A protein surface that sets an exposed β-strand beside helices poses a mixed chemical problem. The strand offers backbone groups for hydrogen bonding, while the surrounding side chains include both hydrocarbon to be covered and charges that are costly to remove from water. Here that surface belongs to an HK97 gp10 family phage protein from Methanobrevibacter, and its partner is an 89-residue minibinder.

Target sequence: MVANFSIDIKFNPSYFKKLGLDKKHGFDDALDAAVDHAIHDAENICRREAPIDTGNLRRSIHKRKPGKAQGELTARGAPYWVYLQYGTSKMDANPFVTRTARRVKPKVQEYVLEELRHAVILD

Starting binder sequence: MDEEILRRLLEEAESVEDLERRLAEYDDEGYDIYILNQIRARESGERVVDMGLIAIRRRGERYRLFDWEMVYVNGRKVDWRLRPPRPRR

Modelled complex:
């Protein structure tokens, strides 16, 4: 059984090697910190976006660090989230997982591109 | 031109993993193309959305950034999007 939902943030290290960024002093730590920041924000966003009166779901949402420059957000133990996300014949859809992912995307940009400006200009 | 190249690559790739393989074997033709990041949302056991940034340039030029997205249902890509960078905020 897979987790009900997850949001994963991951960077492709092979492309950073092609750019030479993997050898710049401090870049790996800065990228790691930026991702940690982004997943922390994702946890807060997802808890806020979860529908009202879903305290069990909100408490089930937590971040995890599966590796360097990686972040994972998931929930377990609240299987009814799928009915909230997609709705039923009697309840309108509330796609909070989708909204969370779309709101996290600019946060990833904000934190990571700031570090890239310090290391290599992508313009 | 840059956008047309990216749209063709996104349309042809079966997944972000397949896109990464295609880019690794891309005979650059004067272009540098990089997937900068991936945000994957598993919205159910059957539906997954990948999104992120992709950078492209002709050699000698500045990078342009695009938003990319792929949607899968039951492991099959069913939709994709490429959006140009948003103008100044």
């Amino acid at each position: 059984m897979v987790a009900n939902f997850s949001i994963d943030i991951k960077f492709n290290p092979s492309y950073f090697k092609k750019l030479g960024l993997d050898k710049k002093h401090g870049f790996d730590d800065a990228l790691d910190a930026a991702v940690d920041h982004a997943i922390h924000d994702a946890e807060n966003i997802c808890r806020r976006e979860a529908p009202i009166d879903t305290g069990n779901l909100r408490r089930s949402i937590h971040k995890r660090k599966p590796g360097k420059a990686q972040g994972e957000l998931t929930a377990r133990g609240a299987p009814y989230w799928v009915y909230l996300q997609y709705g039923t014949s009697k309840m309108d859809a509330n796609p909070f997982v989708t909204r969370t992912a779309r709101r996290v995307k600019p946060k990833v940009q904000e934190y990571v591109l700031e570090e890239l400006r310090h290391a290599v200009i992508l313009d | 031109m840059d956008e047309e190249i990216l749209r063709r690559l996104l349309e042809e790739a079966e997944s972000v993993e397949d896109l990464e393989r295609r880019l690794a074997e891309y005979d650059d033709e004067g272009y540098d193309i990089y997937i900068l990041n991936q945000i994957r949302a598993r919205e159910s056991g059957e539906r997954v959305v990948d999104m992120g940034l992709i950078a492209i340039r002709r050699r000698g030029e500045r990078y342009r950034l695009f938003d990319w997205e792929m949607v899968y249902v039951n492991g099959r890509k069913v939709d994709w999007r490429l959006r140009p960078p948003r103008p100044r905020r």

All structures and binding outcomes here are computed predictions, not measurements.

In the starting model, the binder's first strand pairs with the target's strand, joining binder Gln38, Arg40 and Arg42 to target Lys10, Asp8 and Ser6 through their backbones. Binder Asp67 and Glu69 form salt bridges with target Lys105 and Arg102 on a neighboring helix. Each candidate makes its substitutions in the binder, beginning from the best design so far, and is compared with that design.

## Candidate 1: positions 42 and 45

With p.Arg42Ile and p.Gly45Val, predicted binding is about the same. Binder position 42 loses its salt bridge to target Asp8 but keeps its backbone hydrogen bond to target Ser6, which requires no arginine side chain. The loop residue Val45 only grazes the target's first three residues. The starting design is retained.

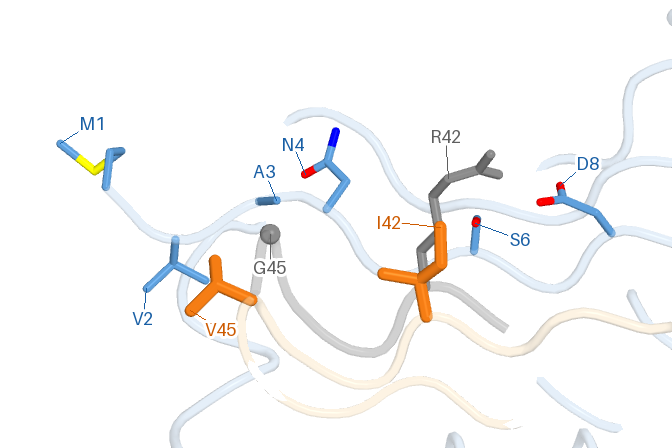
The p.Arg42Ile and p.Gly45Val substitutions near target Val2, Ser6 and Asp8, with old side chains gray, new ones orange and target residues blue. Here and below, any dashes link polar atoms that lie close in one sampled model; the discussion ignores those that don't recur across predictions.

## Candidate 2: positions 20 and 41

The pair p.Glu20Tyr and p.Ala41Met scores level with the start. Binder position 20, in a helix, exchanges a hydrogen bond to target Asn12 for packing against target Tyr15, and Met41 reaches target Ile7, Ala101 and Lys105. Losses elsewhere, including the salt bridge from binder Arg62 to target Asp123, may cancel the added packing. Neither substitution is kept.

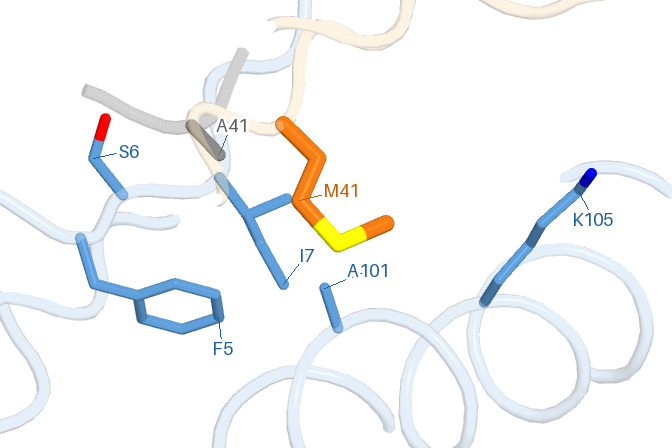
The p.Ala41Met substitution beside target Ile7, Ala101 and Lys105.

## Candidate 3: positions 39 and 53

A design carrying p.Ile39Asp and p.Leu53Ile is predicted to bind far more weakly, and its model yields no reliable placement. Previously, binder Ile39 lies among target Ile9, Lys105 and Val108, while binder Leu53 rests against target Gln109. Burying a carboxylate between the target's strand and helix is a plausible cause, although the change at position 53 may contribute.

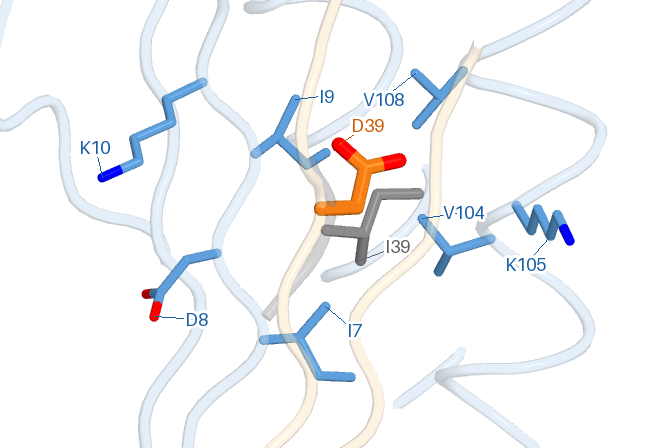
The p.Ile39Asp substitution with target Ile9, Lys105 and Val108.

## Candidate 4: positions 33 and 43

Introducing p.Ile33Lys and p.Glu43Val leaves predicted binding essentially unchanged. Neither residue at binder position 33 makes a lasting contact. In the binder loop, Val43 replaces hydrogen bonds to target Tyr86 and Thr98 with packing against target Gln85 and Tyr86. Binder Ser44 gains a hydrogen bond to that tyrosine, perhaps compensating.

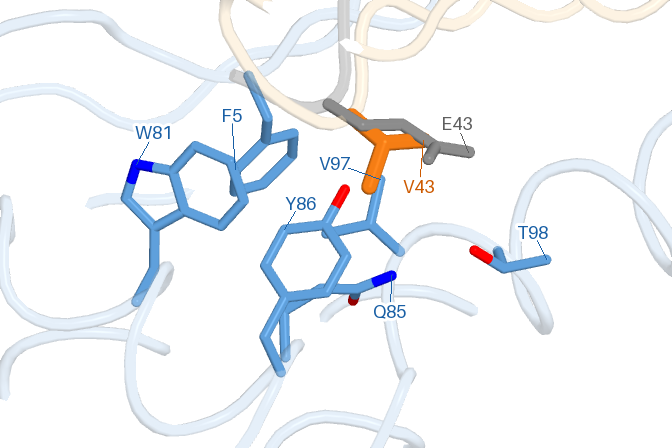
The p.Glu43Val substitution near target Gln85, Tyr86 and Thr98.

## Candidate 5: positions 42 and 63

Together, p.Arg42Val and p.Tyr63Val score about the same as the start. Binder Val42 preserves the strand pairing without a salt bridge to target Asp8, again suggesting that this charge pair is dispensable. Binder Val63 gives up the tyrosine's contact with target Leu122, while binder Leu36 gains one with target Phe16. The start remains the best design so far.

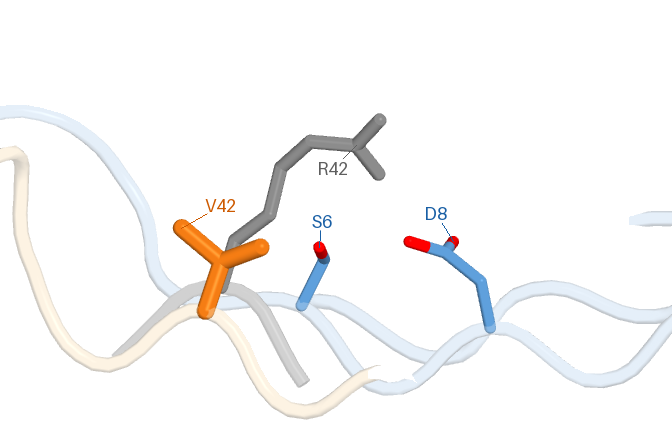
The p.Arg42Val substitution opposite target Ser6 and Asp8.

## Candidate 6: positions 38 and 89

The combination of p.Gln38Lys and p.Arg89Thr is predicted to impair binding, and the complex cannot be modeled with confidence. Binder Gln38 pairs through its backbone with target Lys10, so a lysine here could bring two positive charges together. Binder Arg89 has no persistent contact to lose, but the two effects are not separated.

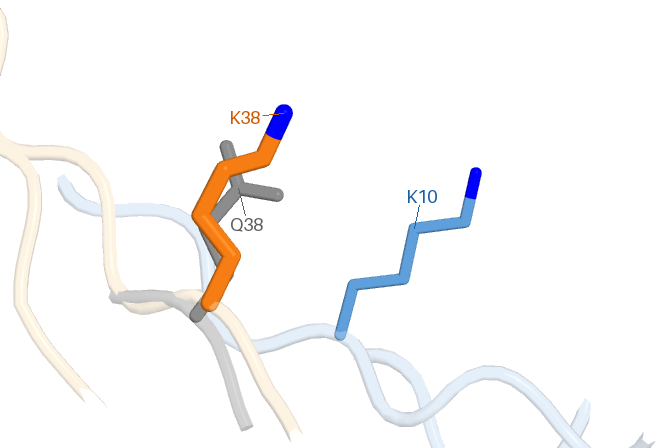
The p.Gln38Lys substitution beside target Lys10.

## Candidate 7: positions 41 and 69

With p.Ala41Arg and p.Glu69Ala, the candidate scores far below the start. No dependable bound structure emerges, so any explanation rests on the old contacts. Binder Ala41 sits near target Ile7 and Ala101, a nonpolar setting that accommodates methionine but may reject arginine's charge. Removing binder Glu69 also removes its salt bridge to target Arg102. Either change could be responsible.

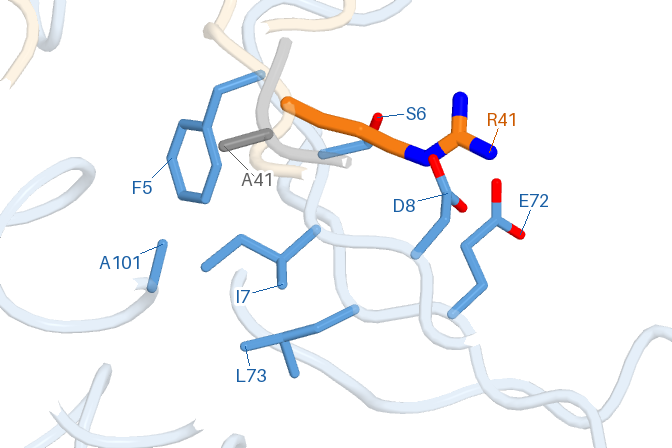
The p.Ala41Arg variant laid onto the earlier design's pose, near target Phe5, Ile7 and Ala101.

## Candidate 8: positions 34 and 42

The pair p.Tyr34Gly and p.Arg42Val is predicted to improve binding. Binder Gly34 surrenders the ring's packing against target Tyr15, Lys18 and Leu19, and Val42 keeps only the backbone bond to target Ser6. Elsewhere, binder Leu36 and Glu43 settle against target Phe16 and Thr98, respectively, and binder Arg62 trades its salt bridge for a hydrogen bond to the backbone of target Arg117.

Removing the bulky ring may let neighboring residues fit better, although neither substitution is tested alone. Both are carried forward.

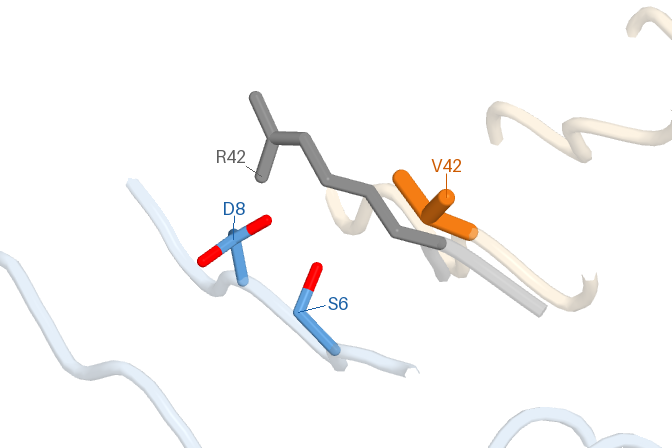
The p.Arg42Val substitution with target Ser6 and Asp8.

## Candidate 9: positions 23 and 38

Adding p.Leu23Trp and p.Gln38Phe gives a candidate predicted to bind worse than candidate 8. Binder Trp23 lies against target Lys18, replacing a backbone hydrogen bond, and binder Phe38 covers target Lys10 while maintaining the strand pairing. However, binder Ile39 loses its packing with target Ile9, and binder Arg62 its bond to target Arg117. Aromatic contact with flexible lysines may be poor compensation.

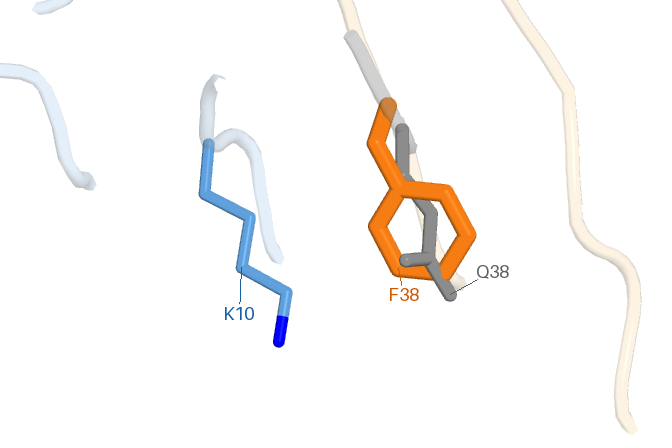
The p.Gln38Phe substitution next to target Lys10.

## Candidate 10: positions 36 and 41

The design with p.Leu36Tyr and p.Ala41Ser scores below the best design so far, and the binder shifts. Where binder Leu36 fits against target Phe16, tyrosine only brushes the surrounding hydrophobic residues. Binder Ser41 brings a hydroxyl near target Ile7 and Val97. Both substitutions add polarity to nonpolar sites, which may outweigh a new salt bridge from binder Asp27 to target Lys18.

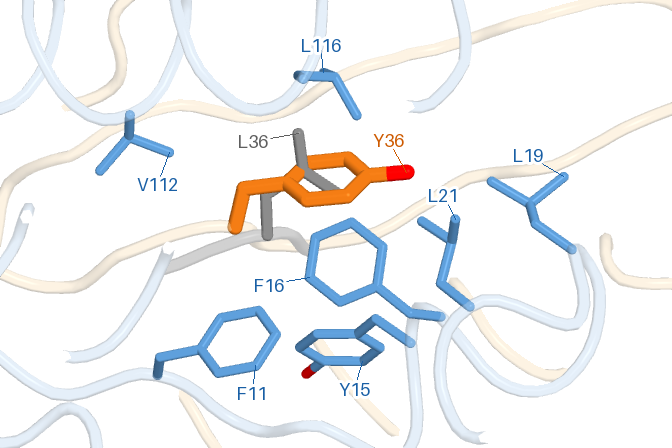
The p.Leu36Tyr substitution among target Phe11, Phe16, Leu19 and Leu116.

## Candidate 11: positions 57 and 63

With p.Arg57Gln and p.Tyr63Val, the binder is predicted to bind more tightly. In candidate 8, binder Tyr63 contacts target Leu19 and Leu21; the smaller valine instead meets target Val120 and Leu122, suitable hydrocarbon partners. Binder Gln57 makes only glancing contact with target Tyr15 and Leu19, while binder Leu36 and Asn37 gain packing against target Tyr15 and Val108, respectively.

The same valine accompanies no gain in candidate 5, so the benefit may depend on Gln57 or on the altered background. Both substitutions join the best design so far.

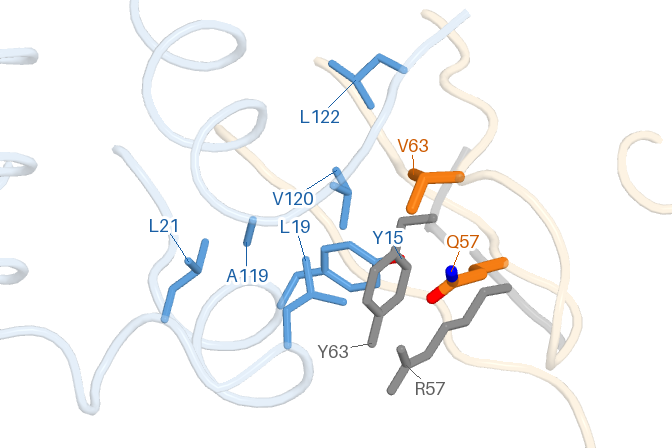
The p.Tyr63Val and p.Arg57Gln substitutions with target Tyr15, Leu19, Val120 and Leu122.

## Candidate 12: positions 39 and 67

Predicted binding holds steady with p.Ile39Gln and p.Asp67Ser. Binder Gln39 leaves target Lys105 and Val108 to lie against target Val104 and hydrogen bond to the backbone of target Ala101. Binder Ser67 replaces the salt bridge to target Lys105 with a hydrogen bond. Neutral polar residues thus appear tolerable here when they find partners. Candidate 11 stays in place.

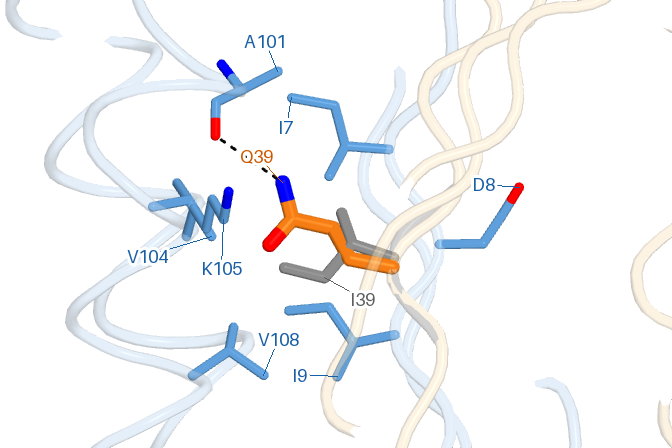
The p.Ile39Gln substitution near target Ala101, Val104, Lys105 and Val108.

## Candidate 13: positions 35 and 67

The substitutions p.Ile35Phe and p.Asp67Lys are predicted to impair binding severely. The binder moves, and although its Phe35 gains packing with target Tyr15, its Leu36, Asn37 and Ile39 all lose contacts. Binder Lys67 rests against target Gln109, without the former salt bridge to target Lys105. Because serine is tolerated at position 67, charge repulsion is a likelier explanation than loss of the bridge alone, though the new ring may also displace the binder.

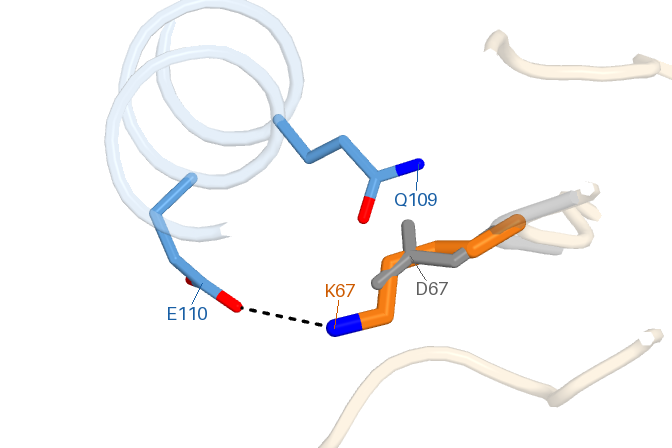
The p.Asp67Lys substitution near target Gln109 and Glu110, with the old binder laid onto the new pose.

## Candidate 14: positions 37 and 85

A candidate with p.Asn37Leu and p.Pro85Ile scores above the best design so far. Binder Leu37 touches target Phe11 and Val108, as the asparagine does, but offers them hydrocarbon in place of a similarly sized amide that is costly to dehydrate. Binder Ile85 reaches target Leu113 from a loop position that previously has no stable contact. Either hydrophobic match could explain the gain, and both are carried forward.

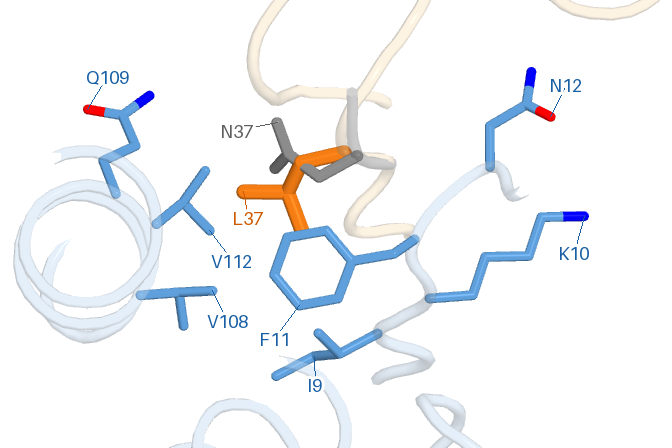
The p.Asn37Leu substitution among target Ile9, Phe11, Val108 and Val112.

## Candidate 15: positions 44 and 69

The binder bearing p.Ser44Leu and p.Glu69Pro is predicted to bind much worse, and its position on the target becomes uncertain. Binder Ser44 has only light contact with target Ala3, Asn4 and Phe5. Proline at binder position 69 eliminates the salt bridge to target Arg102 and, lacking a backbone NH, may distort its own strand. This echoes candidate 7, although neither case isolates the glutamate.

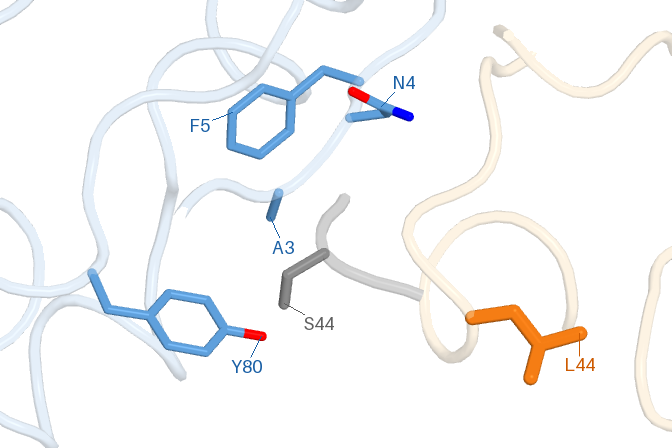
The p.Ser44Leu variant laid onto the earlier design's pose, near target Ala3, Asn4, Phe5 and Tyr80.

## Candidate 16: positions 41 and 47

Combining p.Ala41Val and p.Arg47Phe makes no appreciable difference to predicted binding. Binder Val41 keeps contact with target Val97 and adds target Thr98. Binder Phe47 lies against target Val82, Leu84 and Pro95, removing a positive charge near target Arg102 but also a hydrogen bond to the backbone of target Asp92. These effects may balance, and neither substitution is adopted.

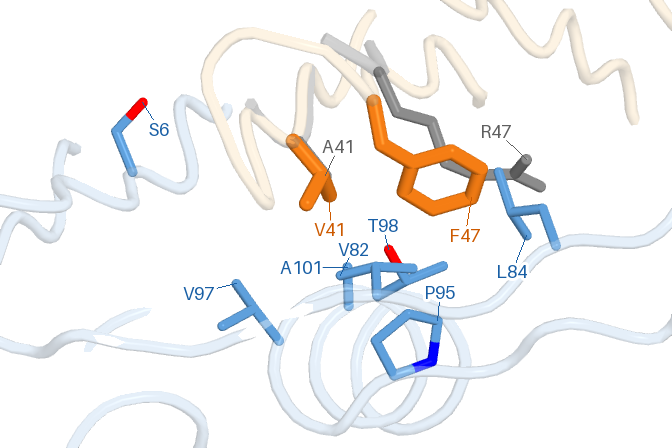
The p.Arg47Phe and p.Ala41Val substitutions with target Val82, Leu84, Pro95, Val97 and Thr98.

## What the predictions favor

The best design overall is candidate 14, which is predicted to bind far better than the start and has a confidently modeled interface. It carries p.Tyr34Gly, p.Asn37Leu, p.Arg42Val, p.Arg57Gln, p.Tyr63Val and p.Pro85Ile.

Final binder sequence: MDEEILRRLLEEAESVEDLERRLAEYDDEGYDIGILLQIRAVESGERVVDMGLIAIQRRGERVRLFDWEMVYVNGRKVDWRLRPIRPRR

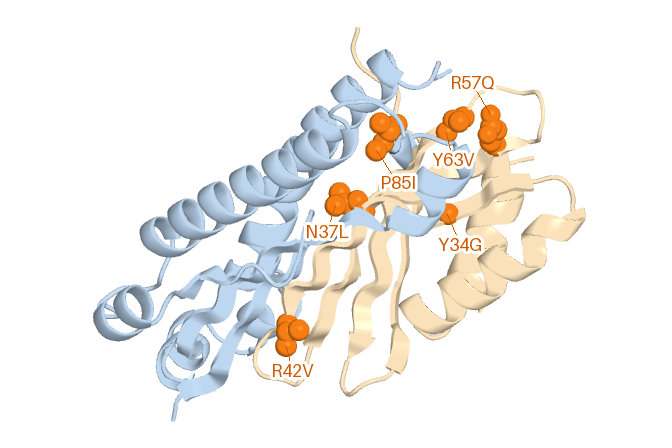
The final complex, with the target pale blue, the binder pale orange and side chains that differ from the start as orange spheres.

The predictions favor a binder strand whose positions 36, 38, 40 and 42 pair through their backbones with target Asn12, Lys10, Asp8 and Ser6. Aliphatic side chains at binder positions 36, 37 and 39 cover the adjoining hydrophobic surface, with glutamine also tolerated at 39. Binder position 41 suits a nonpolar residue, and position 42 needs no charge. Toward the edges, the favored binder combines Gly34 and Gln57 with Val63 and Ile85, the latter two meeting target Leu122 and Leu113. Opposite target Arg102 and Lys105, it keeps glutamate at 69 and aspartate or serine at 67.

Because substitutions come in pairs, the warnings for individual positions remain inferences. In the binder, the predictions argue against charge at 39 or 41, lysine or phenylalanine at 38, hydroxyl groups at 36 and 41 together, a positive charge at 67, and loss of the glutamate at 69.